The target is a phage protein from Lancefieldella.

Target sequence: MADFTFEVDGTTYELLYAEKRVEMAETAMGNKSIISVFTAQPTLRETKTIFAYGIRESGQSAWVNPTQAIELAGKYLQEHGYAQMIEAVSDSLMKDCGFLFR

Starting nanobody binder, numbered sequentially along the chain: EVQLVESGGGLVQTGDSLRLSCAASGSDVNSYSMAWFRQAPGKQRELVARVHPSGRTVYADFAKVRFTISRDTAKQTVYLQMSSLRPEDTAVYYCAVVYGLIPYWGQGTQVTVSS

Structure prediction before any mutation:
Amino acid sequence: MADFTFEVDGTTYELLYAEKRVEMAETAMGNKSIISVFTAQPTLRETKTIFAYGIRESGQSAWVNPTQAIELAGKYLQEHGYAQMIEAVSDSLMKDCGFLFR
Amino acid sequence: EVQLVESGGGLVQTGDSLRLSCAASGSDVNSYSMAWFRQAPGKQRELVARVHPSGRTVYADFAKVRFTISRDTAKQTVYLQMSSLRPEDTAVYYCAVVYGLIPYWGQGTQVTVSS
């Protein structure tokens, strides 16, 4: 169960990372390891991409499509800032993807 | 270089409370998240709780009710207050400074909860 949620225009979204979503984010970043990206301080584009691939509307089973997800990530960034965005991604990855830490 | 000194572990009885401490030295760790992880025998290491520089906290589901993480930034120290301890909480508890996604581990402190 996801602990992180946010609202855009009255709709509640959550971050949830399945293994496949992490792989898709890595592919979207040009086949970069998500571990390496965070070790090297992710770029703004990398951070938005990773955030976007975790976005699911609360109460829905499917993740938000990539185009809409990037737009939502941008709105989150504008409202909350880069530091909070990084924290949200880091927290969600740590809770959902324990295999990254073994 | 960061050094982490964990303390407060030990043998306690079911229902007891215990407070773990982790003092960080040698660098500015206040700019990074700190966390507690645990590893029970035969199991993988798992997040217990995390506290960010912003003060935001995150808890694993098993910890949300019974455990509290806190941070004293002046002392560069993170605490884990554990209450209503159960035998399944028996584990080595590790303090960590988290650089992005990569934890830098302490040596760990043993917590043993007897029935």

All structures and binding outcomes here are predictions from computed models, and none has been measured.

Problem: Is Y59F predicted to strengthen the binder's grip on the target?

Solution: Yes, greatly. In the binder's CDR2, Tyr59 has no stable target contact, and phenylalanine, which lacks its hydroxyl, only grazes target Asp3 and Lys95. Elsewhere, framework residues Phe37, Gln44 and Leu47 gain packing against target Phe101, Phe99 and Lys95, respectively, while hydrogen bonds to target Arg102 and Glu87 disappear. The benefit may therefore be indirect, through a shift in how the binder sits. Y59F is kept.

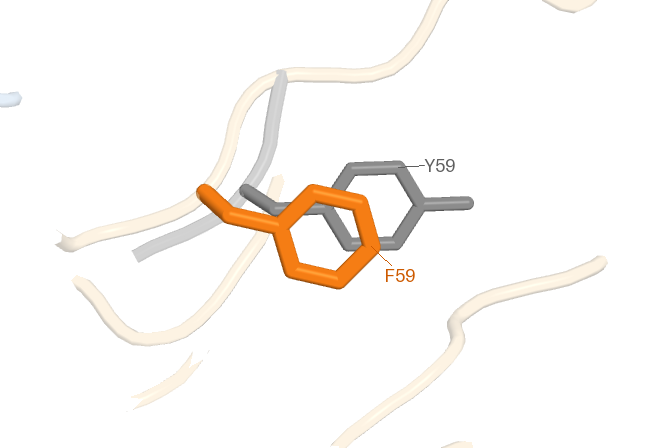
Y59F has no target residue near enough to draw; close-ups show the old side chain in gray, the new in orange and target residues in blue. Each close-up shows one of several predicted models, with close polar atoms joined by dashes; only those that persist from model to model count as bonds in the text.

Problem: Does F59W/L101V disrupt the modelled association?

Solution: Yes, severely. Binder Leu101, in CDR3, lies against target Phe38, Ser90, Leu93 and Phe101, and the shorter valine no longer reaches Phe101. Trp59 merely brushes target Met1, and binder Gln44 and Leu47 lose packing. Poorer filling of a hydrophobic patch is plausible, but either mutation could be responsible. Neither is kept.

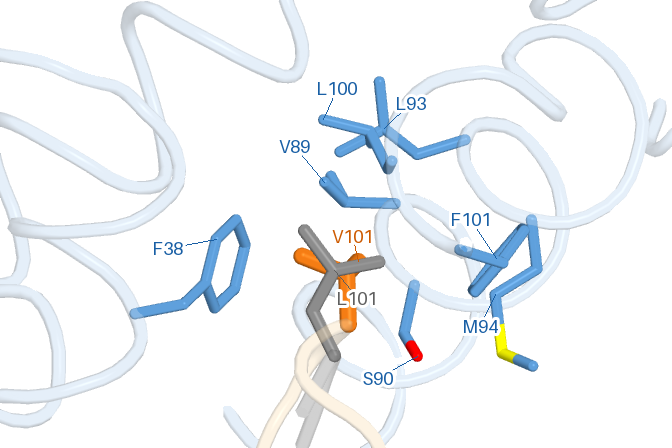
L101V is shown with target residues including Phe38, Ser90, Leu93 and Phe101.

Problem: Is the R56G/L101W variant a weaker or stronger predicted partner?

Solution: Much weaker, it appears, with no reliable bound arrangement. Glycine cannot make the salt bridges that join CDR2 Arg56 to target Glu87 and Asp91, and tryptophan may be too bulky for the site of binder Leu101. Their effects cannot be separated, and the pair is dropped.

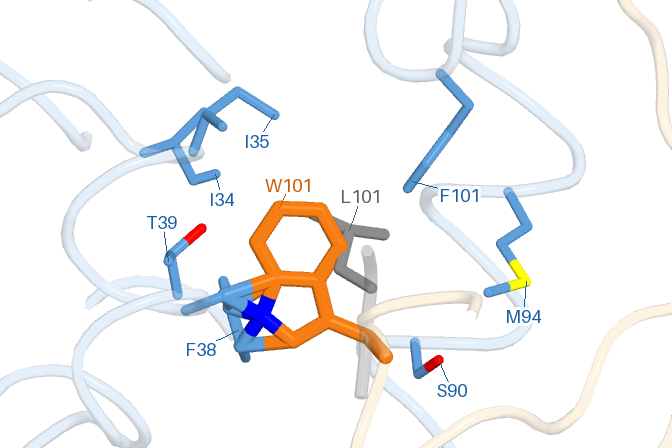
L101W is shown with target residues including Ile35, Phe38, Met94 and Phe101.

Problem: With H52N/R56K, would the binder be expected to hold on more firmly?

Solution: No, far less firmly, and the model finds no convincing placement. In the best design so far, CDR2 His52 hydrogen-bonds to target Glu87 and Asp91, and binder Arg56 pairs with the same acids. Lysine preserves the positive charge, whereas asparagine gives up the ring and some reach. That casts suspicion on H52N, though this variant cannot settle the matter. Both are discarded.

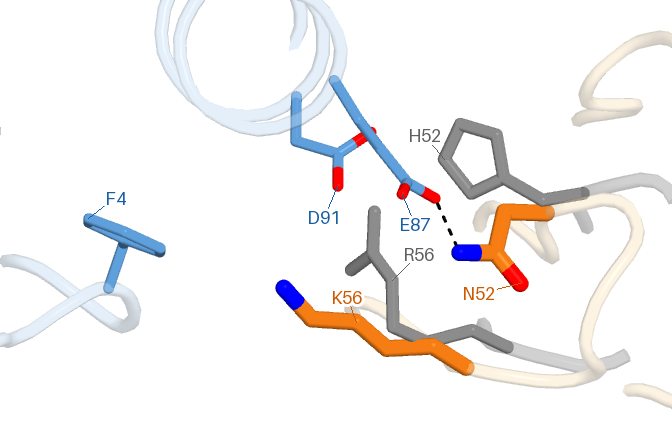
H52N/R56K is shown with target Phe4, Glu87 and Asp91.

Problem: What is your verdict on I102V: a help, a hindrance or neither for predicted binding?

Solution: A hindrance. CDR3 Ile102 rests on target Phe38, whereas valine, one carbon smaller, only skims target Ile35 and Thr39. The framework also loses the packing against target Phe99, Phe101 and Lys95 that came with Y59F. Isoleucine's extra reach seems to help seat the binder, so it stays.

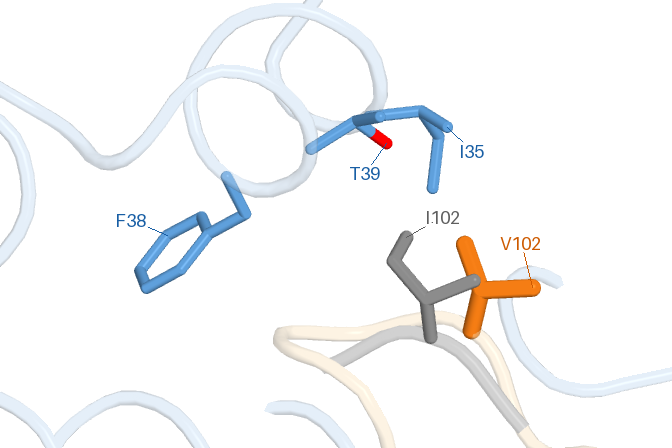
I102V is shown with target Ile35, Phe38 and Thr39.

Problem: What would you expect I102P to do to binding strength, if anything?

Solution: Probably weaken it. Proline gives up the binder's contact from position 102 to target Phe38 and only grazes target Ile35, Thr39 and Phe101. Binder Leu101 gains contacts with target Thr39 and Met94, but binder Gly100 loses its backbone hydrogen bond to target Ser90. The short, rigid ring may both reshape the loop and fill the space poorly. Ile102 remains.

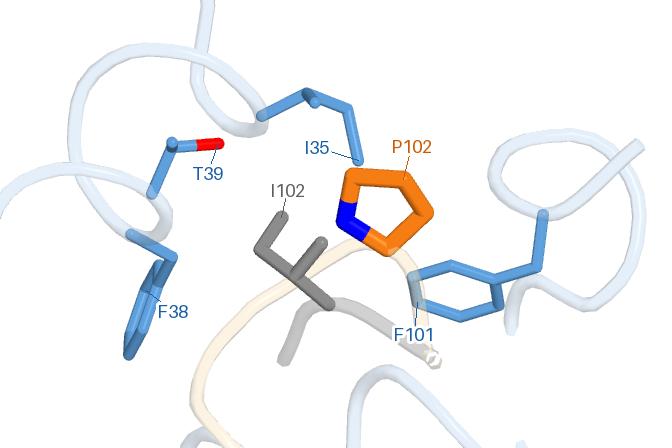
I102P is shown with target Ile35, Phe38, Thr39 and Phe101.

Problem: Would G100L tighten the binder's modelled grip?

Solution: Yes, it tightens it. CDR3 Gly100 offers only a backbone hydrogen bond to target Ser90, which leucine trades for packing against target Phe38 and Ile86. Binder Tyr99 also gains a hydrogen bond to target Gln41, and binder Leu101 reaches target Met94. Covering more nonpolar surface probably outweighs the lost hydrogen bonds, including that from binder His52 to target Glu87. G100L joins Y59F in the best design so far.

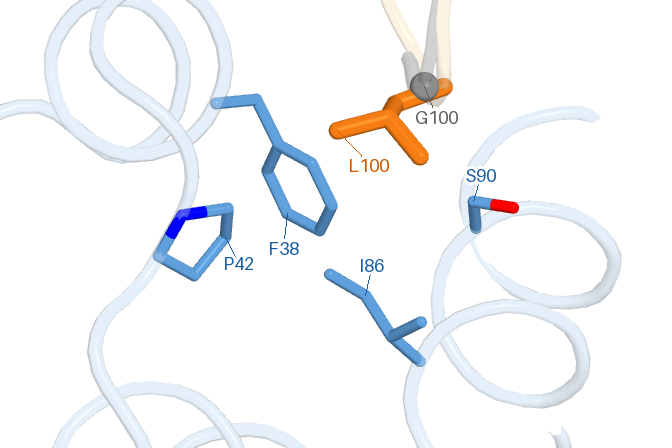
G100L is shown with target Phe38, Pro42, Ile86 and Ser90.

Problem: Is R50G/L101P predicted to disrupt association with the target?

Solution: Yes, drastically, leaving no credible bound model. CDR2 Arg50 forms a salt bridge with target Asp91 and lies against target Met94, and glycine can do neither. Proline replaces binder Leu101, which spans target Phe38, Ser90, Leu93, Met94 and Phe101, and it also constrains the backbone. Either change could be costly, and neither is carried forward.

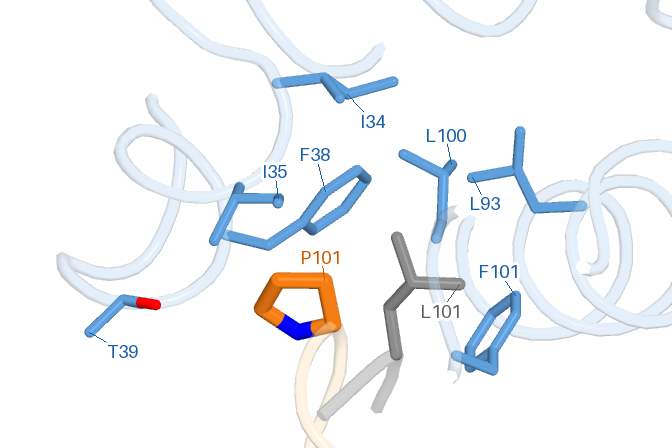
L101P is shown with target residues including Phe38, Leu93 and Phe101.

Problem: Does the Y99R variant make a weaker or stronger partner in the model?

Solution: Apparently neither. CDR3 Tyr99 hydrogen-bonds to target Gln41, while arginine bonds to the backbone of target Phe38 and Thr39. Binder His52 also recovers its bond to target Glu87. One polar contact seems about as useful as another at position 99, and the best design so far is unchanged.

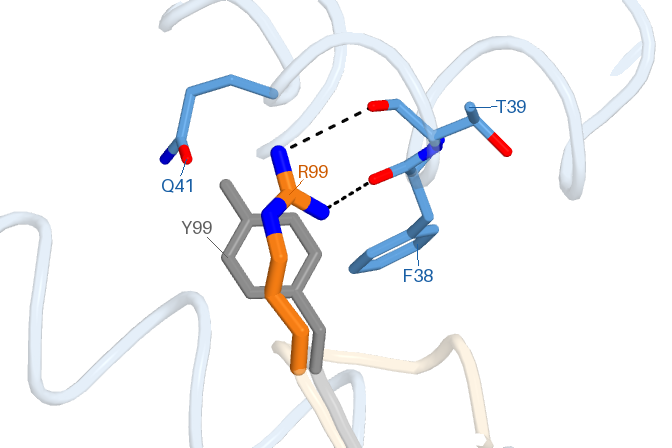
Y99R is shown with target Phe38, Thr39 and Gln41.

Problem: Given H52T, would the binder be predicted to hold the target more firmly?

Solution: No, much less firmly, with no dependable placement. Binder His52 leans on target Glu87 and hydrogen-bonds to target Asp91. Threonine is polar too, but is probably too short to do both. This single mutation shows that position 52 matters in the model, consistent with the earlier H52N/R56K result. Histidine stays.

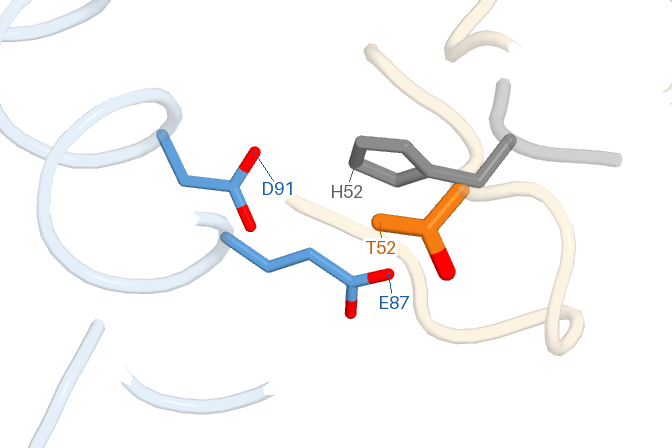
H52T is shown with target Glu87 and Asp91.

Problem: Would you judge I102R a help, a hindrance or neither for computed binding?

Solution: A major hindrance, and no trustworthy complex emerges. In the best design so far, binder Ile102 sits against target Ile35 and Phe38. Arginine brings a long, charged side chain to this nonpolar spot. Together with valine and proline, it suggests that the position needs both hydrophobicity and isoleucine's shape. The mutation is dropped.

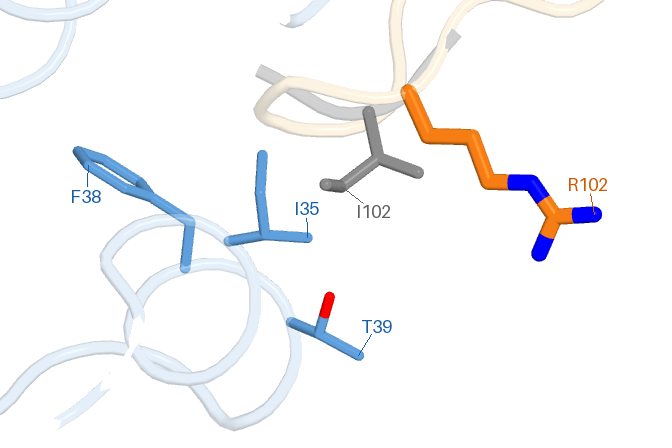
I102R is shown with target Ile35, Phe38 and Thr39.

Problem: What effect, if any, do you expect L100F to have on binding?

Solution: Probably a large weakening. Binder Leu100 contacts target Phe38 and Ile86. Phenylalanine keeps Phe38, adds target Gln41 and restores the backbone bond to target Ser90, but loses Ile86. The flat ring may fit less well than branched leucine, although the contacts hardly explain so large a drop. Leu100 is retained.

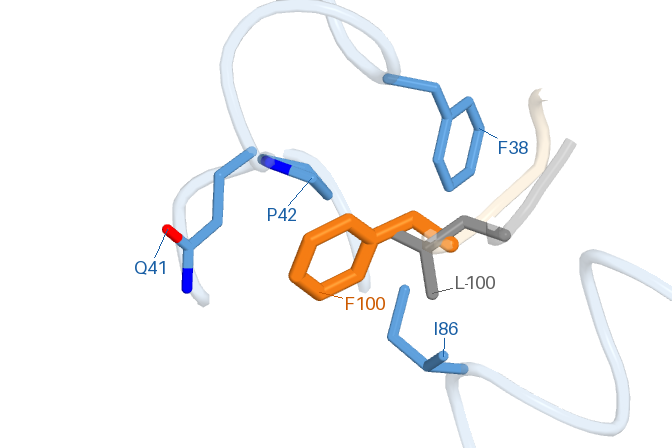
L100F is shown with target Phe38, Gln41, Pro42 and Ile86.

Problem: Would R56K/Y99D strengthen the predicted grip?

Solution: Yes, it strengthens it. Binder Lys56 keeps both salt bridges to target Glu87 and Asp91, though not arginine's packing on Glu87. Binder Asp99 loses tyrosine's hydrogen bond to target Gln41 and has no lasting contact. These changes do not explain the gain, and neither mutation can be credited alone. Lysine is evidently tolerated here, which further implicates H52N in the earlier pair. Both mutations enter the best design so far.

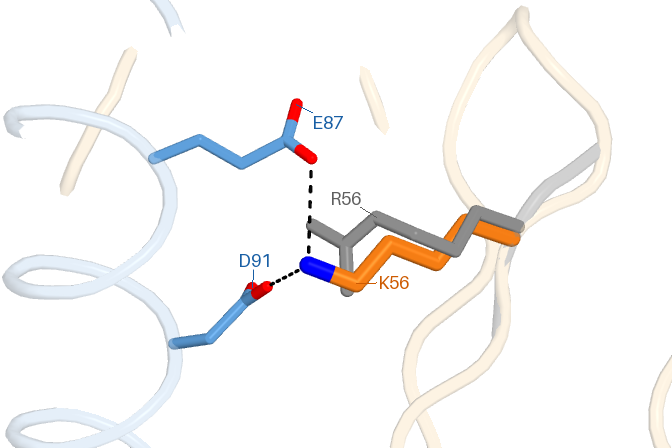
R56K is shown with target Glu87 and Asp91.

Problem: Does V58S disrupt the computed association?

Solution: Yes, badly. CDR2 Val58 packs against target Asp91, while the smaller, polar serine makes no consistent contact. Two salt bridges also vanish, from binder Lys56 to target Asp91 and from framework Asp61 to target Lys95. Valine may brace this region so that neighbouring charges line up, and it is kept.

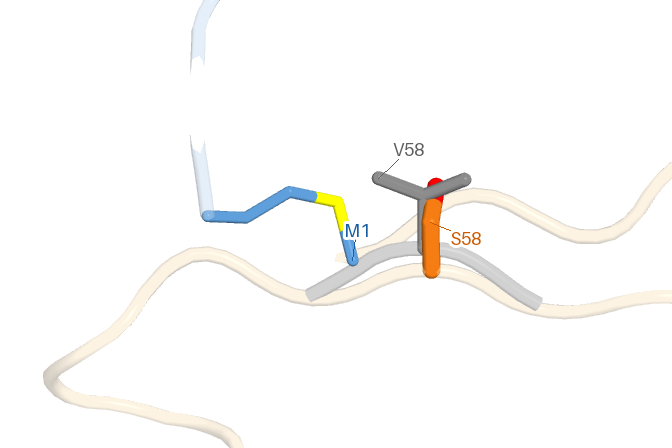
V58S is shown with target Met1, with the old binder laid onto the new pose.

Problem: Is the P103V variant predicted to be a weaker or stronger partner?

Solution: Weaker, it appears. Both proline and valine at this CDR3 position touch target Phe101, so the differences lie elsewhere. Binder Ile102 loses target Ile35 and gains Thr39, binder Leu101 loses target Met94, and framework Gln44 loses its hydrogen bond to the backbone of target Phe99. Proline's rigidity probably helps position the loop, and Pro103 stays.

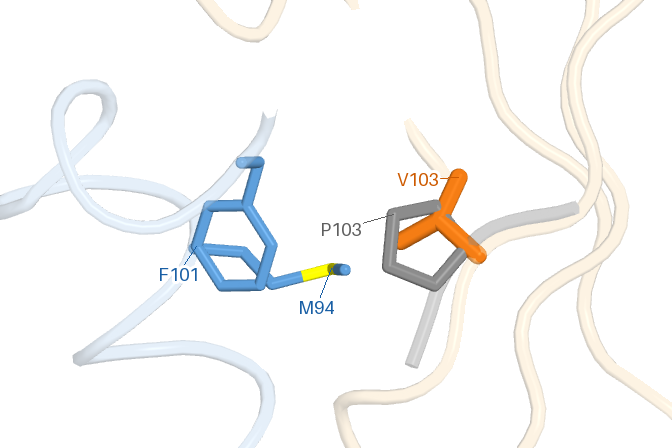
P103V is shown with target Met94 and Phe101.

Problem: With K56G/L100G, would the modelled binder hold on more firmly?

Solution: No, far less firmly. Binder Gly56 forfeits the salt bridges to target Glu87 and Asp91. Binder Gly100 regains the backbone bond to target Ser90 but gives up packing on target Phe38, Gln41 and Ile86. The earlier gain from G100L suggests that reversing it contributes, while the share due to K56G is unknown. Neither is kept.

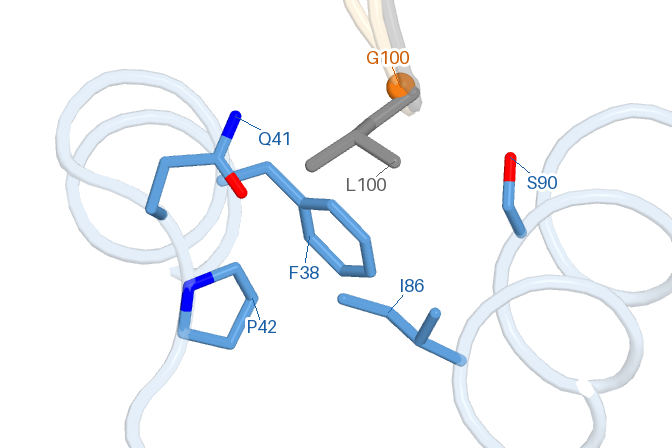
L100G is shown with target Phe38, Gln41, Pro42, Ile86 and Ser90.

The best design overall carries R56K/Y59F/Y99D/G100L. It is predicted to bind far better than the starting nanobody, with a confidently modelled interface.

Final sequence: EVQLVESGGGLVQTGDSLRLSCAASGSDVNSYSMAWFRQAPGKQRELVARVHPSGKTVFADFAKVRFTISRDTAKQTVYLQMSSLRPEDTAVYYCAVVDLLIPYWGQGTQVTVSS

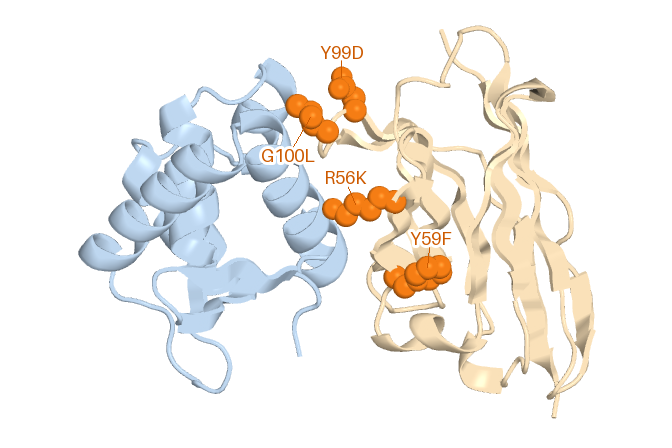
The final complex shows the target in pale blue, the binder in pale orange and the side chains that differ from the start as orange spheres.

On this target, the predictions favor a closely fitted, nonpolar CDR3. Binder Leu100 covers target Phe38 and Ile86, Leu101 spans target Phe38, Leu93, Met94 and Phe101, and Ile102 meets target Ile35 and Phe38, with binder Pro103 probably holding them in place. Glycine or phenylalanine at 100, valine, proline or arginine at 102, and valine at 103 all fare worse. Every replacement of Leu101 also does poorly, though always alongside another mutation. Binder position 99 is more permissive, accommodating tyrosine, arginine or aspartate.

Facing target Glu87 and Asp91, the predictions favor positive charges and hydrogen-bond donors in CDR2: Arg50, His52 and lysine or arginine at 56, supported by nonpolar Val58. Small polar replacements at 52 or 58 are best avoided, as is glycine at 50 or 56, although that evidence comes only from paired mutations. Finally, the models prefer phenylalanine to tyrosine at binder position 59, apparently because the framework then settles against target Lys95, Phe99 and Phe101.